# Recognizing a Mixed Polar and Apolar Site on a NifU-Like Domain

A surface that mixes hydrocarbon with charge poses a double problem. A binder must cover the apolar groups while offering partners to the charged ones, which give up water as the complex forms. Such a site lies on the NifU N-terminal domain-containing protein of the NIF system for FeS cluster assembly, from the Parcubacteria group. The structures and binding outcomes described here are computed predictions rather than measurements.

Target sequence: MDSLYRDHILSHYHNPQNYGLRDGFDIEIKGENPFCGDSMTVRLKFDEDVITGVSFESDSCVVSRAAASLCSEYIKGKTRDHVLAVPPEKITELLQVKPTPSRMKCVTLFLDTIRKAV

Starting minibinder, 93 residues: QTYRLLRNEEDADEAMEEIDRAPEGEIVGVMLSDRIRLLIRRVDGRYEVRVFDENLDEIGVYIVSRRKVSDVLFLFAGDPDGKESLLRLLRYQ

The binder's second helix forms the middle of the modelled interface, with the first and third helices on its flanks. Each step changes the template, the best binder so far, and is compared with it. Only an improvement replaces the template.

## The second helix and its adjoining loops

Step 1 makes the change Phe76→Ala. Binding is predicted to be far worse than that of the template. The ring of Phe76 lies against the target's Arg6, and with alanine no reliable complex emerges. A methyl group probably cannot replace the broad face that an aromatic ring offers to arginine.

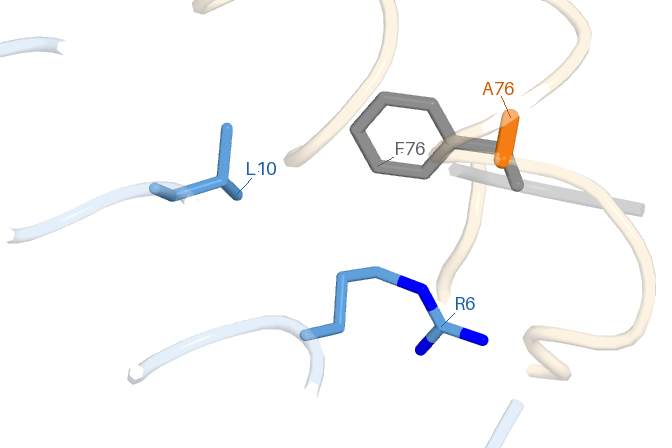
Phe76→Ala near the target's Arg6 and Leu10, with the old side chain gray, the new one orange and target residues blue. These views use one predicted model apiece and draw its polar contacts as dashes; only those that persist from model to model count as bonds in the text.

With Glu9→Asp + Leu75→Phe + Asp81→Asn in place in step 2, the target is expected to be engaged far more poorly. In the template, Glu9 touches the target's Met1, Leu75 nestles among its Met1, Arg6, Ile9, Leu10 and Val62, and Asp81 grazes its Arg6. The variant has no dependable bound arrangement. A ring may crowd the leucine's niche, but the three changes cannot be separated.

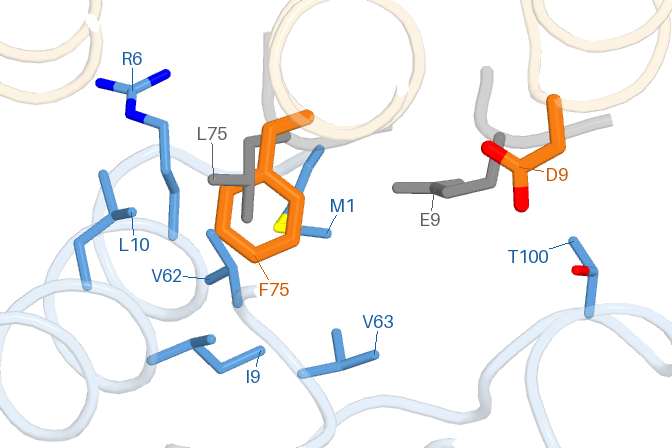
Leu75→Phe and Glu9→Asp, with the target's Met1, Arg6, Ile9, Leu10, Val62, Val63 and Thr100.

Step 3, Asp79→Met, has an unfavorable predicted effect on binding. Aspartate forms a salt bridge with the target's Arg6, whereas methionine spreads over the target's Met1, Asp2, Ser3 and Arg6. The backbone hydrogen bond from binder Ala77 to target Met1 also disappears. Wider contact apparently does not repay the loss of charge.

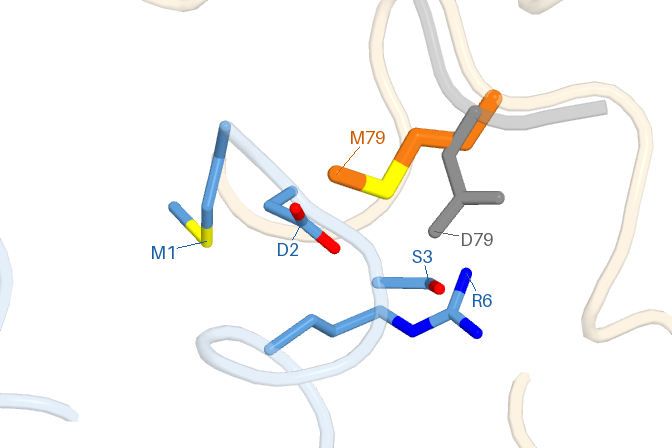
Asp79→Met beside the target's Met1, Asp2, Ser3 and Arg6.

The binder bearing Arg7→Pro, in step 4, is predicted to engage the target more tightly, and it becomes the template. Neither residue at this loop position keeps contact with the target. Elsewhere, binder Glu9 gains a hydrogen bond to the backbone of target Met1, and binder Phe74 reaches target Thr100, although binder Arg67 packs less closely with target Asp59. Proline restricts the backbone and may steady the approach to the first helix, an indirect effect that the contacts cannot establish.

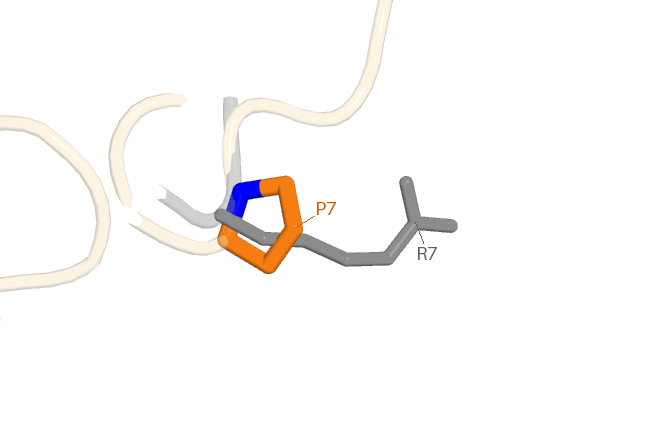
Arg7→Pro, with no target residue near enough to be drawn.

Carrying Asp79→Glu in step 5, the binder forms a predicted interaction that roughly matches the template's, so aspartate stays. The longer side chain gives up the salt bridge to the target's Arg6 and rests on its Ser3. Set beside the methionine result, this suggests that negative charge in the vicinity matters more than one exact ion pair.

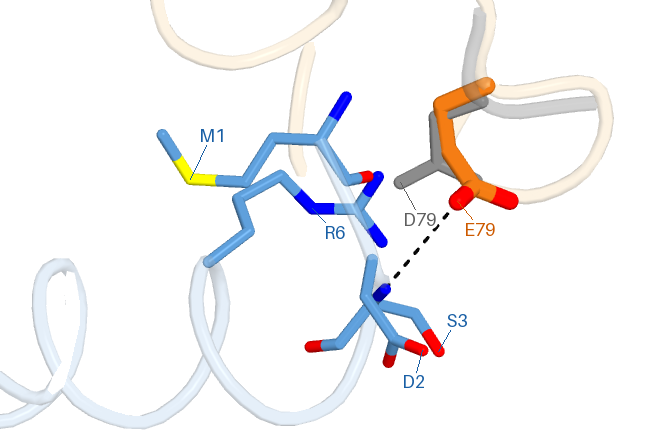
Asp79→Glu with the target's Met1, Asp2, Ser3 and Arg6.

Predicted binding after Phe74→Glu, step 6, is worse than the template's. The ring covers the target's Met1, Val63, Thr100 and Arg103. Glutamate forms a salt bridge with Arg103 but abandons the rest, and binder Leu75 slips off target Ile9 and Leu10. The new ion pair seems a poor trade for apolar coverage.

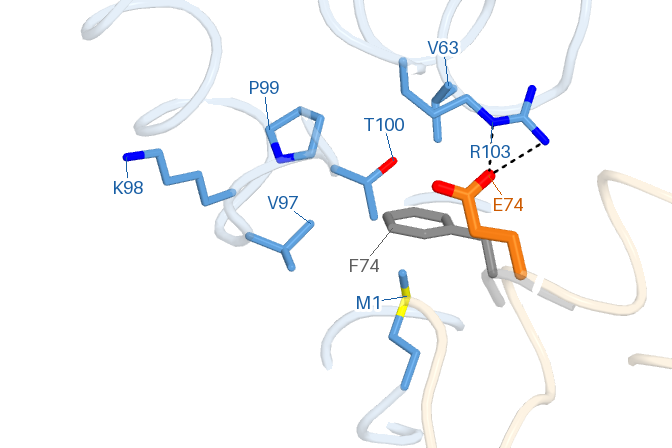
Phe74→Glu among the target's Met1, Val63, Val97, Lys98, Pro99, Thr100 and Arg103.

With Leu75→Arg in step 7, the target is predicted to be held far less well. Leucine fills the hollow lined by the target's Ile9, Leu10 and Val62, and the arginine variant finds no convincing way to dock. Burying a positive charge there, next to the target's own Arg6, is likely to be costly.

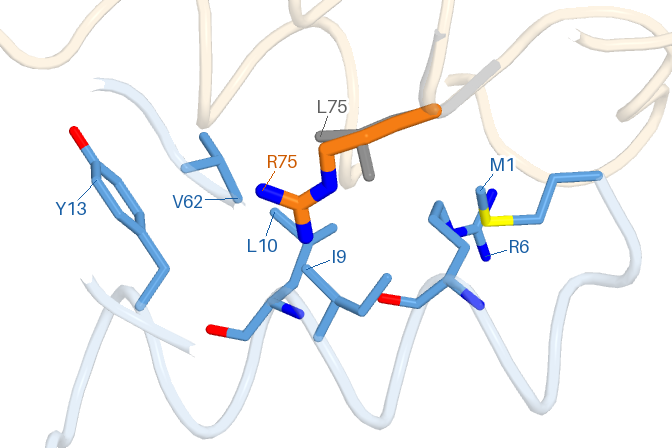
Leu75→Arg, laid onto the earlier design's pose, with the target's Met1, Arg6, Ile9, Leu10, Tyr13 and Val62.

In step 8, the computed effect of Asp81→Leu is strongly unfavorable. The loop aspartate only brushes the target's Arg6, while leucine presses against its Ser3, Arg6 and Asp7. New backbone hydrogen bonds to Arg6 appear, but binder Glu9 leaves target Met1 and binder Asp13 loses its hydrogen bond to target Thr100. The leucine may shift the binder at the first helix's expense, and it also removes a negative charge near Arg6.

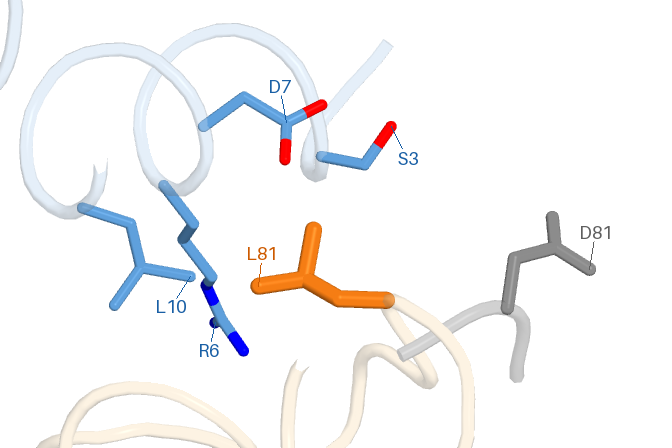
Asp81→Leu against the target's Ser3, Arg6, Asp7 and Leu10.

## Around the target's amino terminus

Step 9 gives a binder bearing Glu9→Leu + Phe76→Leu + Ser85→Asp, which is expected to engage the target far less tightly. In the template, Glu9 bonds to the backbone of target Met1, Phe76 covers target Arg6, and Ser85 skims target Arg6, Asp7 and Leu10. No trustworthy complex is obtained for the variant. Loss of the ring echoes step 1, though any of the changes could contribute.

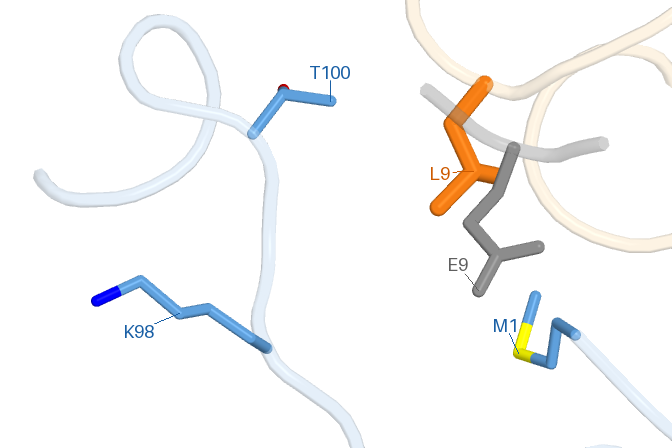
Glu9→Leu near the target's Met1, Lys98 and Thr100.

Carrying Asp79→Phe in step 10, the binder forms a weaker predicted interaction. The ring lies on the target's Arg6 in place of the salt bridge, and the backbone bond from binder Ala77 to target Met1 is lost, as with methionine. Both apolar replacements fall behind while glutamate holds level, which points to a preference for an acid.

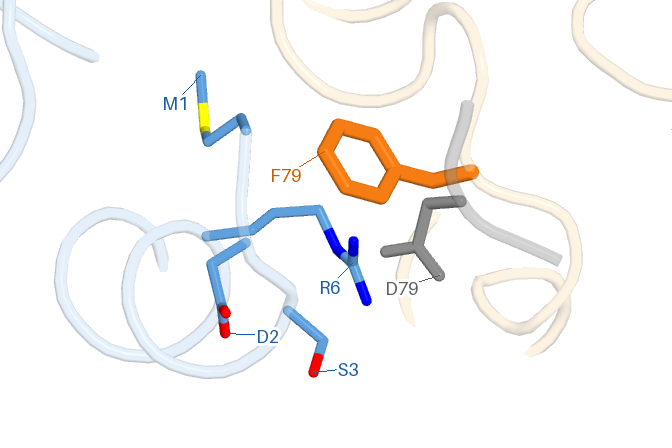
Asp79→Phe beside the target's Met1, Asp2, Ser3 and Arg6.

## The start of the second helix and the flanking helices

Binding after Arg67→Thr + Ser70→Gln + Ala77→Phe, step 11, is predicted to be far worse. Arg67 forms salt bridges with the target's Asp38 and Asp59, whereas the short threonine reaches only its Cys61. Gln70 hardly meets target Arg103, to which serine is hydrogen-bonded, while Phe77 keeps the backbone bond to target Met1. The lost polar contacts are plausible causes, but their shares are unknown.

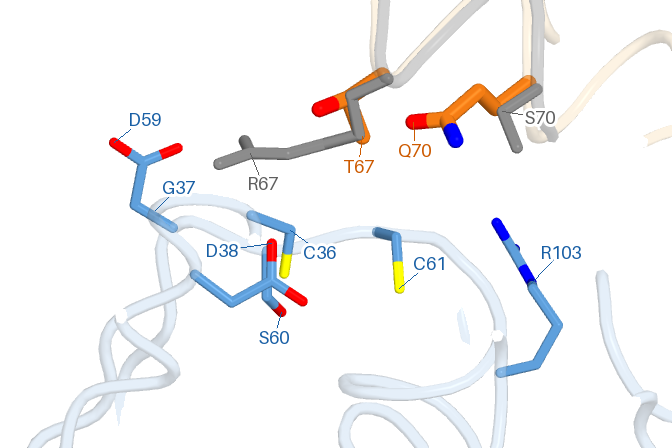
Arg67→Thr and Ser70→Gln, with the target's Cys36, Gly37, Asp38, Asp59, Ser60, Cys61 and Arg103.

With Ile36→Arg + Ser70→Asp + Leu89→Phe in step 12, the target is predicted to be engaged better, and all three changes enter the template. Strand position 36 makes no lasting target contact in either form. Asp70 turns serine's side-chain hydrogen bond to target Arg103 into a salt bridge, and binder Asp13 also pairs with that arginine as binder Asp71 lets go of it. On the third helix, Phe89 adds the target's Leu10 to the Tyr13 and Val62 that leucine touches. Better charge pairing and fuller packing may both help, though neither is tested alone.

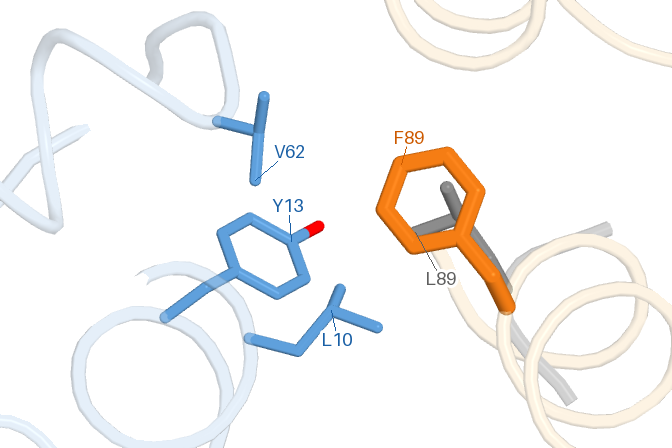
Leu89→Phe with the target's Leu10, Tyr13 and Val62.

Step 13, Glu9→Ile + Asp20→Glu + Arg91→Ala, has an unfavorable computed effect. Binder positions 20 and 91 stay clear of the target. Isoleucine has no side-chain acceptor for the backbone of target Met1 and loses contact, while binder Asp13 parts from target Thr100 and Arg103. A loosened first helix is a reasonable explanation, although the other changes could act through the fold.

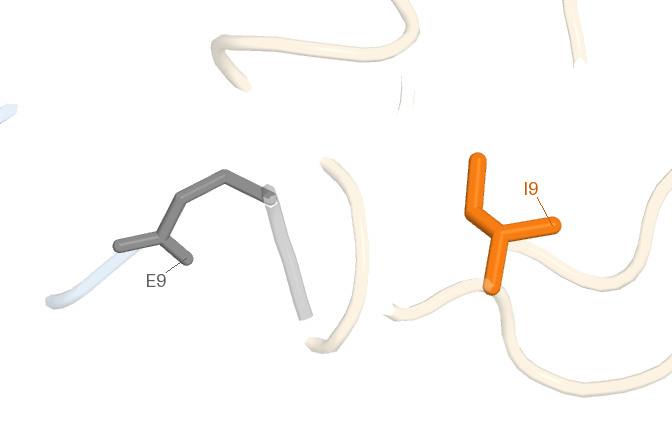
Glu9→Ile, with the old binder laid onto the new pose and no target residue close enough to be drawn.

The binder bearing Gln1→Met + Asp11→Ala + Tyr92→Ser, in step 14, is expected to engage the target less tightly. None of the replaced residues holds a steady target contact in this template, and Ser92 only skirts the target's Tyr13 and His14. Some packing on the target's Met1, Pro99 and Thr100 is lost elsewhere, but the contacts offer no clear explanation.

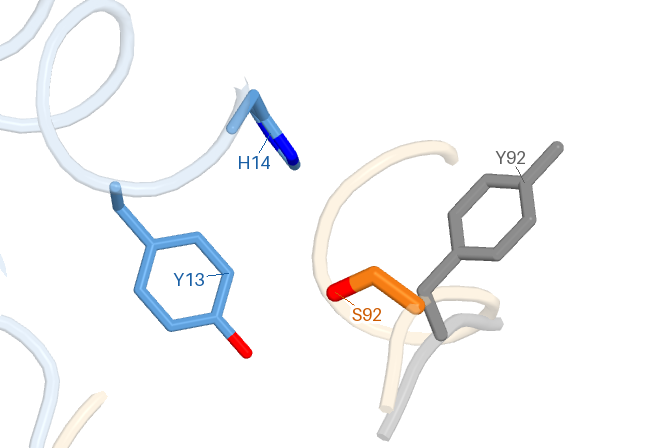
Tyr92→Ser near the target's Tyr13 and His14.

## The central helix and its neighbor

Carrying Phe76→Ala, applied to the current template in step 15, the binder forms a far weaker predicted interaction. Alanine leaves the target's Arg6 untouched, binder Phe74 shifts from target Pro99 and Thr100 toward target Ile9, and binder Glu9 loses its bond to target Met1. The agreement with step 1 suggests that this ring helps seat the whole helix, despite its modest direct contact.

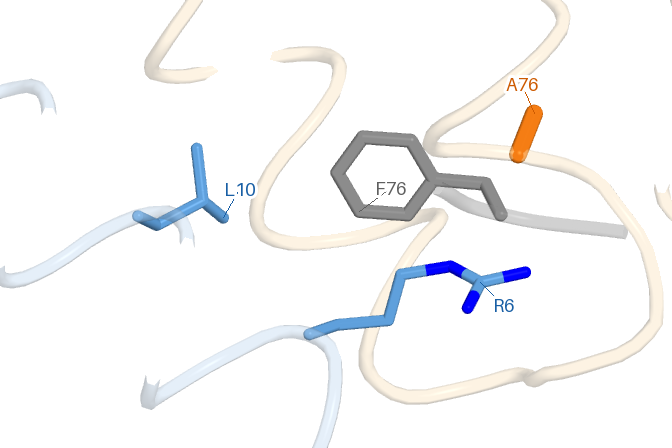
Phe76→Ala with the target's Arg6 and Leu10.

Binding after Arg67→Ser + Asp71→Val + Arg88→Leu, step 16, is predicted to be far worse. In the template, Arg67 pairs with target Asp38 and Asp59, Asp71 accepts a hydrogen bond from the backbone of target Val62, and Arg88 leans on target His14. The variant settles into no credible complex. Stripping several polar groups at once probably leaves their partners unsatisfied, but no single change can be blamed.

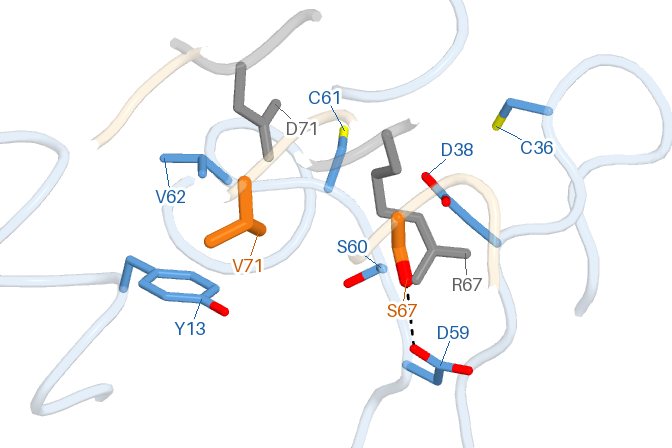
Arg67→Ser and Asp71→Val, with the target's Tyr13, Cys36, Asp38, Asp59, Ser60, Cys61 and Val62.

With Lys83→Ile + Arg88→Glu + Phe89→Leu in step 17, the target is predicted to be engaged less well. Binder position 83 remains out of contact, Glu88 largely withdraws from target His14, and Leu89 keeps target Tyr13 but misses Leu10 and Val62. This fits a benefit from the ring at position 89 without isolating it.

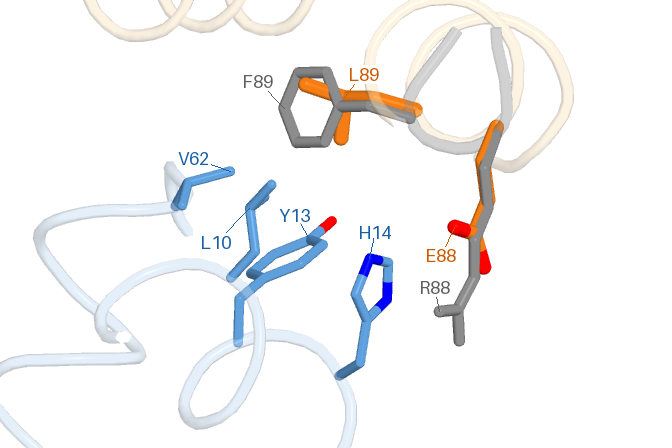
Phe89→Leu and Arg88→Glu, with the target's Leu10, Tyr13, His14 and Val62.

## The interface as a whole

The best design is the template from step 12, which carries Arg7→Pro + Ile36→Arg + Ser70→Asp + Leu89→Phe. Its predicted binding is far better than that of the starting binder, and its interface is modelled with confidence.

Final sequence: QTYRLLPNEEDADEAMEEIDRAPEGEIVGVMLSDRRRLLIRRVDGRYEVRVFDENLDEIGVYIVSRRKVDDVLFLFAGDPDGKESLLRFLRYQ

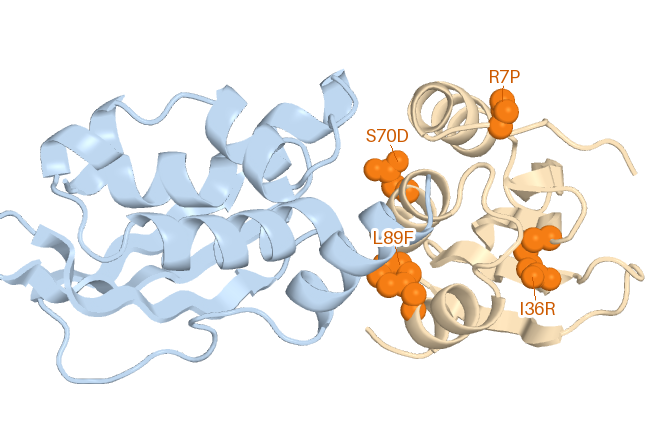
The final complex, with the target pale blue, the binder pale orange and the side chains that differ from the start as orange spheres.

The predictions favor an apolar center on the binder's second helix: an aromatic ring at position 74 over the target's Met1, Val63 and Pro99, a leucine at 75 against its Ile9, Leu10 and Val62, and another ring at 76 on its Arg6. Phe89 appears to extend this center toward target Tyr13, with Arg88 beside target His14.

Around that center, they favor complementary charges. Acids at binder positions 79 and 81 suit the surroundings of target Arg6, Asp13 and Asp70 meet target Arg103, and Arg67 reaches target Asp38 and Asp59. Binder Glu9 and Asp71 accept hydrogen bonds from the target's backbone, and proline is preferred to arginine at position 7, away from the interface. The evidence for positions 9, 67, 70, 71, 88 and 89 comes from combined changes, and Asp13 is never varied, so these assignments are less certain.

The predictions disfavor charge at binder positions 74 and 75, removal of the ring at 76, and apolar replacements for the loop acids, even when those replacements touch more of the target.